Q: The target is a peptidoglycan-binding domain-containing protein from Ottowia, possibly just one domain of it, and the binder is an antibody Fv, numbered sequentially along each chain.

Target: MVTAPLPGRPEPAPVVAPARLTLRDAQTRLNGMGYDAGPADGVVGRRTAAALRAFQRDHGLPDSGRLDEATRQALTAPR

Starting design: VH: QVQLVQSGAEVKKPGSSVKVSCKASGGISSKYSVSWVRQAPGQGLEWMGGIYRVDGYTNYAQKFQGRVTITADESSAYMELSSLRSEDTAVYYCATETYPPVGKLREYWGQGTLVTVSS VL: DIQMTQSPSTLSASVGDRVTITCRASQNVYLLLAWYQQKPGKAPNLLIYKGSNLGTGVPSRFSGSGSGTEFTLTISSLQPDDLATYYCQQQFKLYTFGQGTKVEVK

A model of the two together, with the target as the first chain:
Amino acid sequence: MVTAPLPGRPEPAPVVAPARLTLRDAQTRLNGMGYDAGPADGVVGRRTAAALRAFQRDHGLPDSGRLDEATRQALTAPR
Amino acid sequence: QVQLVQSGAEVKKPGSSVKVSCKASGGISSKYSVSWVRQAPGQGLEWMGGIYRVDGYTNYAQKFQGRVTITADESSAYMELSSLRSEDTAVYYCATETYPPVGKLREYWGQGTLVTVSS
Amino acid sequence: DIQMTQSPSTLSASVGDRVTITCRASQNVYLLLAWYQQKPGKAPNLLIYKGSNLGTGVPSRFSGSGSGTEFTLTISSLQPDDLATYYCQQQFKLYTFGQGTKVEVK
Repeated sequence: MVTAPLPGRPEPAPVVAPARLTLRDAQTRLNGMGYDAGPADGVVGRRTAAALRAFQRDHGLPDSGRLDEATRQALTAPR
Repeated sequence: QVQLVQSGAEVKKPGSSVKVSCKASGGISSKYSVSWVRQAPGQGLEWMGGIYRVDGYTNYAQKFQGRVTITADESSAYMELSSLRSEDTAVYYCATETYPPVGKLREYWGQGTLVTVSS
Repeated sequence: DIQMTQSPSTLSASVGDRVTITCRASQNVYLLLAWYQQKPGKAPNLLIYKGSNLGTGVPSRFSGSGSGTEFTLTISSLQPDDLATYYCQQQFKLYTFGQGTKVEVK
């Protein structure tokens, strides 16, 4: 039998993989926060890009207008 | 206008589970989130997890992953903590926030629910 | 996980004093930081969100500043009603509270 690492130490809890926030999910959350992203349809239109920029500016994030990694992280946790 | 009312205090034995409810009165939109925060006696605040009510999406603090389950319906949220230990003795709070159509964040907290875990 | 460290852990000040509390994040949280006040036996109450925005009904003697990894809560003129413990909370990657700062009014 292969010995478990470090007998007597409990195994660490599994690391929760970051939830992958879809564009549709982001649109829903932006709308819920009062940023007008338009329909939550998973398509980047003018309203979605504008909502992303407004969110990014309000939160001191890079003003890309896109669902970049920093923006995804900021939108992932429930608020 | 908005009140979060939590279920009453509980005394539990180690190894059991507890389910605390949080009922929103007034007009909390289903688009908002509910978070659960606990505080052991004499200790600081500890975020446990939350649920995004609009889509049911949940996140949990790594410390509680596997023991906590957060759910919600139209007017209420629920937090269930399993495999209770004495160090889970704490006051458990629910909290939610809303953005009114014009700009201001409002945040509402429940009154807290004491859960005591003792042999 | 993002660690949040507050200083000081406890402070004692007189009515009218300017009080500052600092909060340091282990990594960049941009402006996604909140400050909470908790009075004994009560639920926490939001003071500041997004680094510097006053919560609803919060007196103007409270202010927040900072970005990135270092943030400050300031009470410009301490009042007896400000006896409480103050917590910062990063809101960028899930949520993490600082350990708290207990403010005692002399």

How does this design sit?

A: Every structure and outcome here is computed, and none is measured. The heavy chain covers the target's helical stretch around R29, with heavy Y52 and Y57 against that arginine and heavy D55 forming a salt bridge to it. Light Y30, L31, L32 and K50 gather around target H59 to P62, while light F92 and K93 rest on the helix carrying target Q73. Both chains meet the target's tail, A77 to R79.

Q: What does light L31T, in CDR-L1, do?

A: The mutant ranks worse, so the starting design stays the current lead. The leucine lies against target H59 and G60 and shares a backbone hydrogen bond with H59. Threonine yields no reliable pose, perhaps because it is too small and polar to cover that surface.

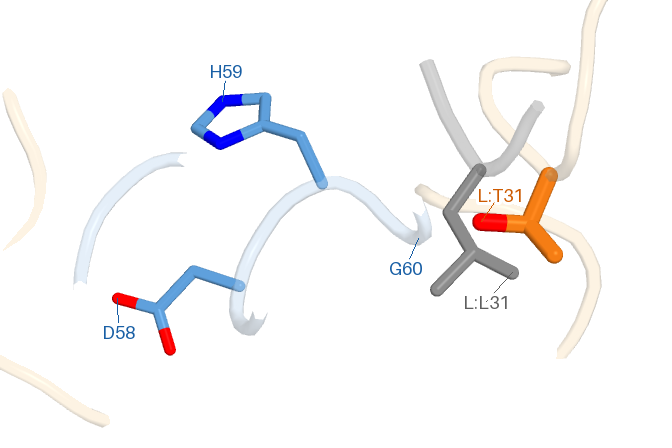
Light L31T beside target D58, H59 and G60, with the old side chain gray, the new one orange and target residues blue. Here and below, any dashes link polar atoms that lie close in one sampled model; the text goes by what most predictions agree on, which may be fewer bonds.

Q: And heavy Y57M, in CDR-H2?

A: It is predicted to bind much more tightly and becomes the current lead. Tyrosine rests on target R29 and T76, whereas methionine reaches target L21. A flexible, nonpolar chain plausibly fits against that leucine better than a rigid ring can.

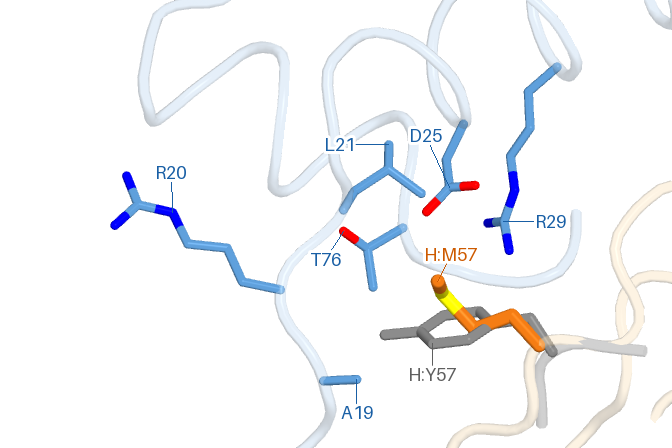
Heavy Y57M with target L21, D25, R29 and T76.

Q: What about heavy L105F + light L94I?

A: The predicted loss is large. Heavy L105, in CDR-H3, only grazes target R79, and light L94, in CDR-L3, brushes target T76 and A77. Neither replacement keeps a steady contact. Light L32 also leaves target A74, though heavy N59 gains a hydrogen bond to the target's T76 backbone. These modest changes don't explain so large a drop.

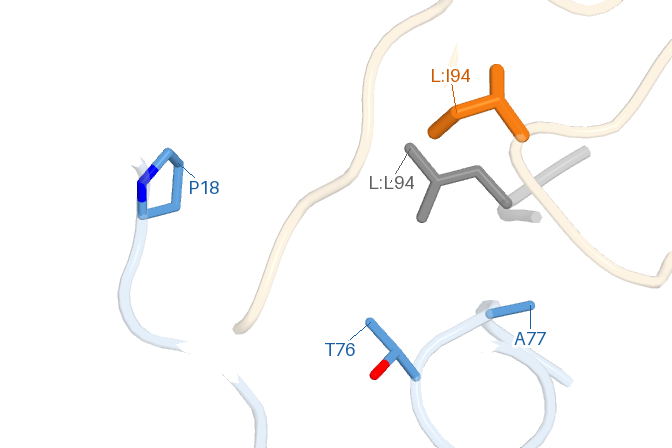
Light L94I near target P18, T76 and A77.

Q: How does light Y49E + light F92L fare?

A: It ranks far worse, with no dependable pose. Light Y49 is a framework residue without steady target contact, while light F92 spreads over target A70, Q73 and A74. Leucine may cover that helix face poorly, but the new framework charge could also be responsible.

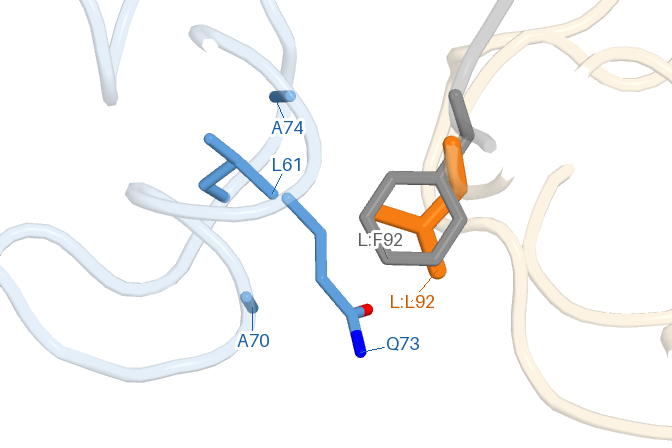
Light F92L with target L61, A70, Q73 and A74.

Q: Next is heavy M57Y + light Q91E.

A: The predicted effect is strongly negative. The restored tyrosine trades target L21 for P18 and R29. In CDR-L3, glutamate turns a glancing contact with target R79 into a salt bridge, and heavy Y52 gains hydrogen bonds to the target backbone. Given the earlier comparison at heavy 57, losing methionine is the likelier cause.

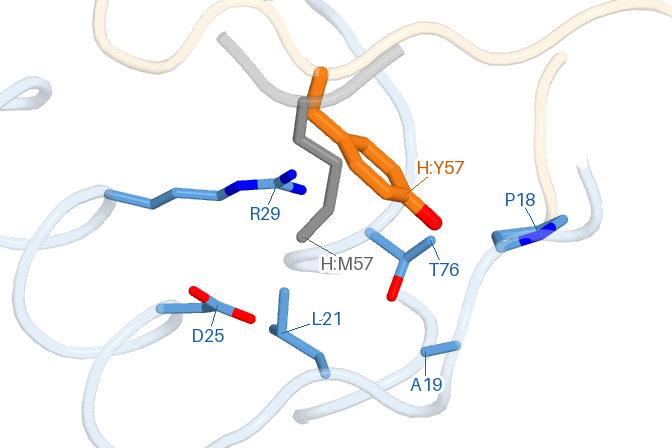
Heavy M57Y among target P18, L21, D25 and R29.

Q: What happens with light K93I alone?

A: This mutant is predicted to bind more weakly. Lysine lies along target Q73, which isoleucine hardly reaches. A long chain with a polar tip may suit that glutamine better than a short, branched one.

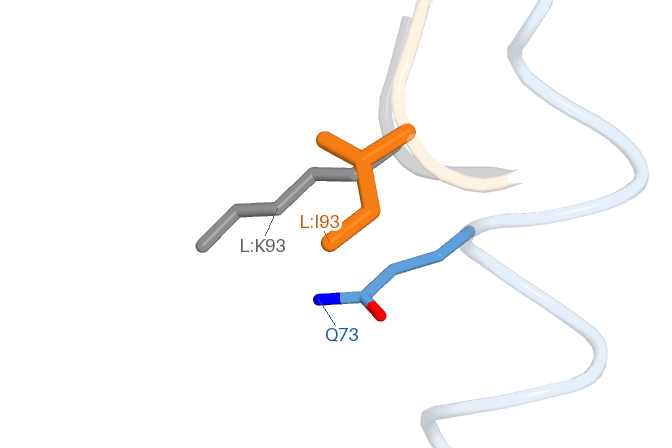
Light K93I next to target Q73.

Q: And heavy L105Q + light Y30K?

A: That pair brings a large predicted loss, and the pose becomes uncertain. Heavy L105 has just its marginal contact with target R79, but light Y30 covers target G60, L61 and A70. Replacing a ring with a charge on this nonpolar patch is the more obvious suspect, though the swaps aren't separated.

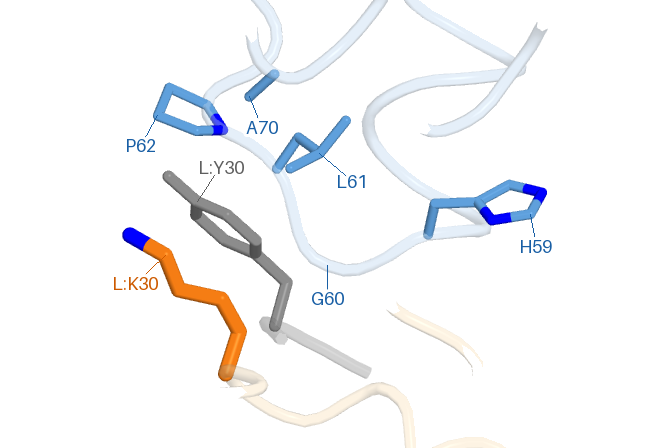
Light Y30K with target G60, L61, P62 and A70.

Q: What comes of heavy S35E + heavy M57F?

A: The mutant ranks much worse. Serine, in CDR-H1, skims target P78, and glutamate finds no steady partner. Phenylalanine sits on target A19 and T76 instead of L21. Like tyrosine, it misses the leucine, suggesting that nonpolar character alone is insufficient, although the added charge may cost something too.

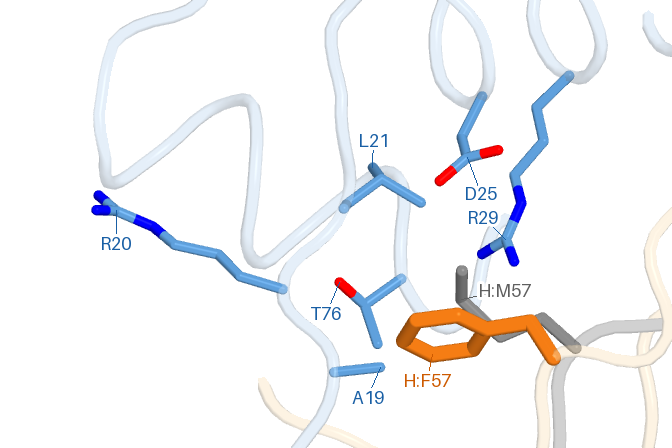
Heavy M57F with target A19, L21 and T76.

Q: How about heavy L105D + light Y95R?

A: The predicted effect is negative. Aspartate, like the leucine before it, scarcely meets target R79. Light Y95, in CDR-L3, lies across target A77, P78 and R79. Arginine there hydrogen-bonds to the P78 backbone but gives up A77 and brings its positive charge close to R79, so repulsion may contribute.

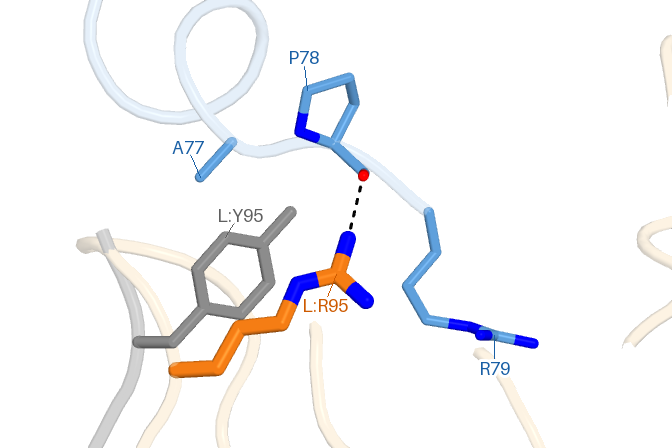
Light Y95R against target A77, P78 and R79.

Q: What does heavy M57S + light L32Q give?

A: It is predicted to bind far more weakly, and no trustworthy pose emerges. In the current lead, heavy M57 touches target L21 and light L32 touches target H59 and A74. Both swaps make a nonpolar contact residue polar, and either could be to blame.

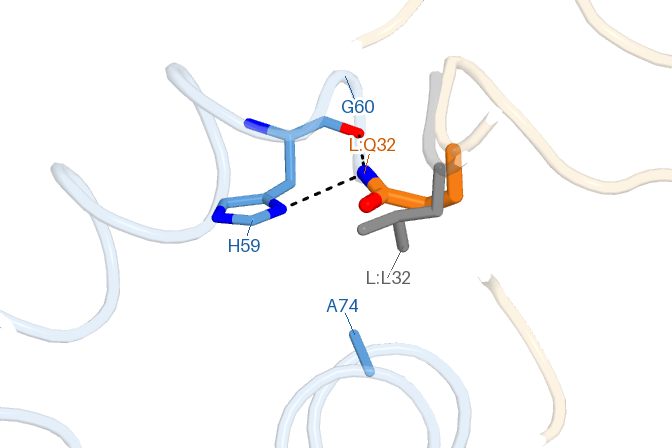
Light L32Q with target H59, G60 and A74.

Q: And light N53T + light Q91D?

A: This one ranks worse. Light 53, in CDR-L2, has no steady target contact either way. Aspartate forms a salt bridge with target R79, which the original glutamine only brushes, and light Q89 adds a hydrogen bond to R79. The contacts don't explain the loss, though stripping water from a charged group can cost more than pairing returns.

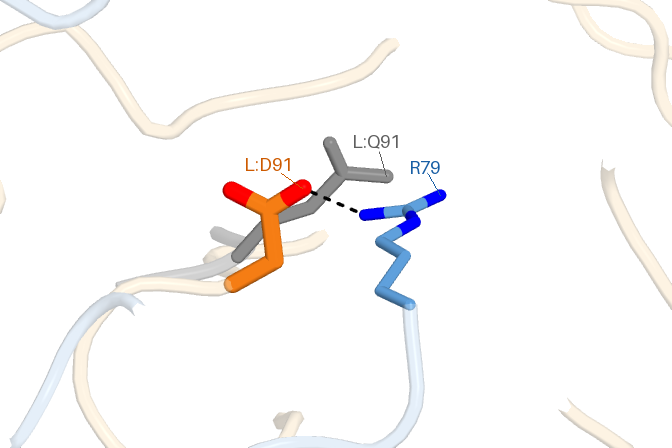
Light Q91D beside target R79.

Q: What is the outcome of heavy G50M + light Y30G?

A: A large predicted loss, without a credible pose. Heavy G50, in CDR-H2, sits at the edge of target P78, where methionine may crowd the interface. Glycine at light 30 removes the ring that covers target G60, L61 and A70. Either could unseat the binder.

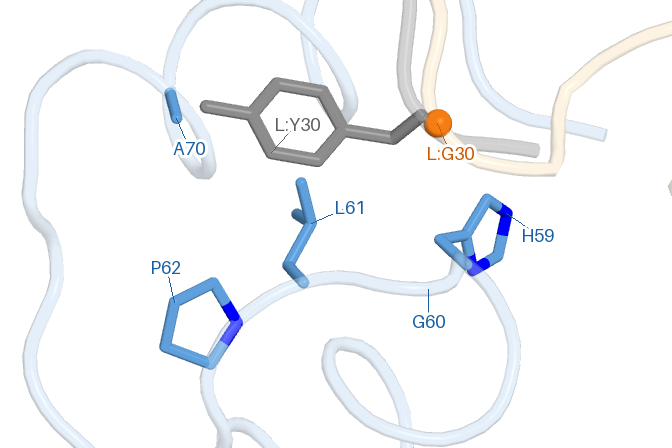
Light Y30G with target G60, L61, P62 and A70.

Q: How does heavy V54T + heavy K104L compare?

A: It ranks better, and both swaps pass into the current lead. Threonine, in CDR-H2, keeps valine's contact with target T28 while adding a hydroxyl to a similar shape. Heavy 104, in CDR-H3, makes no steady contact before or after. Heavy Y52 loses target P78 and light L32 loses target A74, so the contacts leave the gain unexplained.

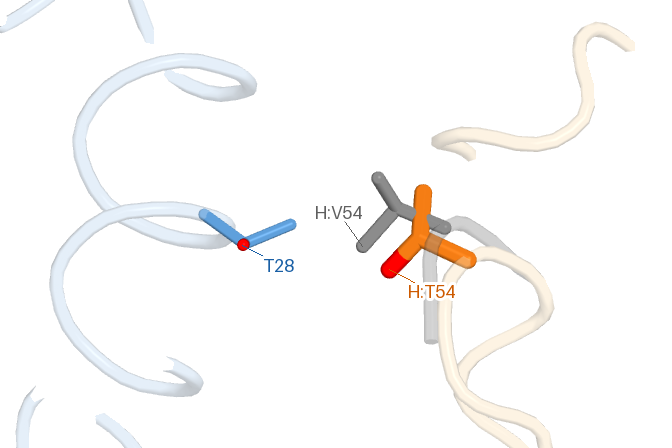
Heavy V54T next to target T28.

Q: What about heavy P100E + light L31I?

A: The predicted effect is positive, making this the current lead. Isoleucine stays on target H59 and G60, though without leucine's backbone hydrogen bond. Heavy 100, in CDR-H3, has no steady contact as either residue.

The pose shifts: heavy S33 leaves target P78 and R79, heavy E107 forms a salt bridge with R79, heavy M57 adds target D25, and light Y95 hydrogen-bonds to the target's A77 backbone. This rearrangement may underlie the gain, but neither swap can take the credit alone.

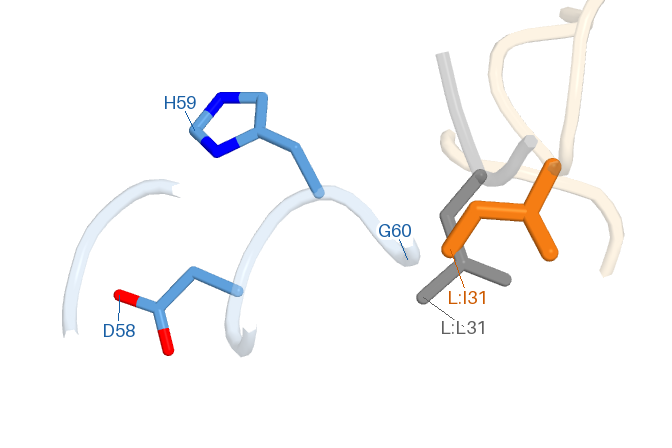
Light L31I with target D58, H59 and G60.

Q: And light K93T?

A: It is predicted to bind much more weakly. Threonine still touches target Q73, but light Y95 loses its hydrogen bond to target A77, while heavy S33 and W47 engage target P78. Threonine and isoleucine both branch close to the backbone, so this position may need lysine's reach, flexibility or charge.

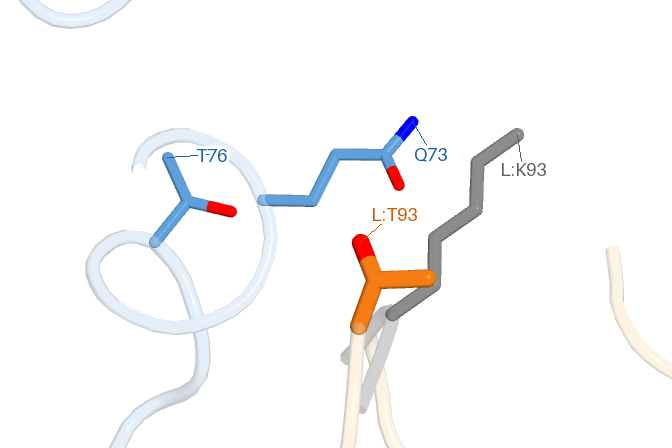
Light K93T near target Q73 and T76.

Q: What does heavy Y52A + light L94F do?

A: The result is a predicted loss. Alanine keeps tyrosine's contact with target P78 but loses target R29. Phenylalanine settles on target T76, which leucine only skims. The pose moves, bringing heavy M57 onto target R29 and heavy Y99 onto target M33. Losing the ring against the arginine may outweigh these additions, though neither swap is isolated.

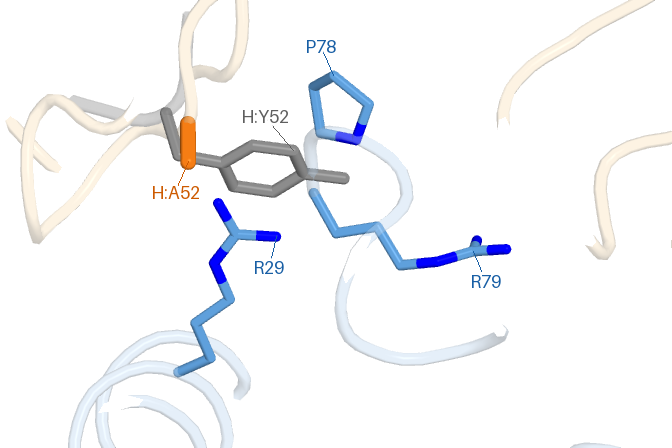
Heavy Y52A with target R29, P78 and R79, the old binder laid onto the new pose.

Q: Which design is best overall?

A: The one carrying heavy V54T + Y57M + P100E + K104L and light L31I. It ranks far better than the start, and its interface is predicted with confidence.

Final design: VH: QVQLVQSGAEVKKPGSSVKVSCKASGGISSKYSVSWVRQAPGQGLEWMGGIYRTDGMTNYAQKFQGRVTITADESSAYMELSSLRSEDTAVYYCATETYEPVGLLREYWGQGTLVTVSS VL: DIQMTQSPSTLSASVGDRVTITCRASQNVYILLAWYQQKPGKAPNLLIYKGSNLGTGVPSRFSGSGSGTEFTLTISSLQPDDLATYYCQQQFKLYTFGQGTKVEVK

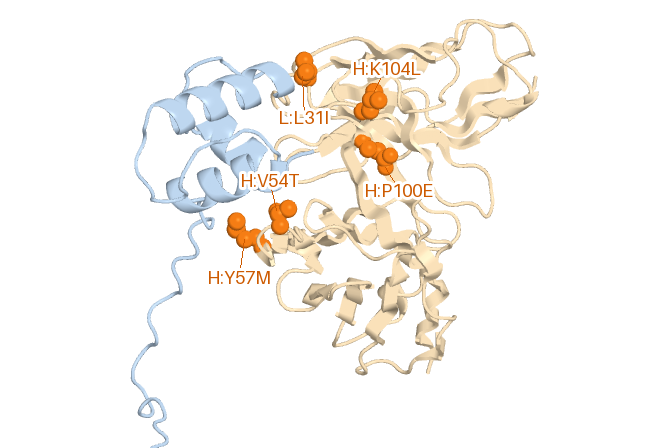
The whole final complex, with the target pale blue, the binder pale orange and side chains that differ from the start as orange spheres.

Q: So what does this target want from a binder?

A: The predictions most clearly favor flexible, nonpolar methionine at heavy 57, against target L21, and long lysine at light 93, along target Q73. At light 31, leucine or isoleucine suits target H59 and G60.

The evidence elsewhere comes from paired swaps and is less certain. It favors keeping aromatic rings at light 30 on target L61, P62 and A70, at light 92 on the Q73 helix, at light 95 on the tail, and at heavy 52 on target R29 and P78, along with nonpolar light L32 on target H59. In the final model, heavy D55 and E107 also pair with target R29 and R79, though neither is varied.

The predictions argue against rings at heavy 57, short branched residues at light 93, polar replacements at light 31 or 32, and positive charge at light 95. An extra salt bridge is no guarantee either: both mutants with an acid at light 91 pair it with target R79, and both rank worse.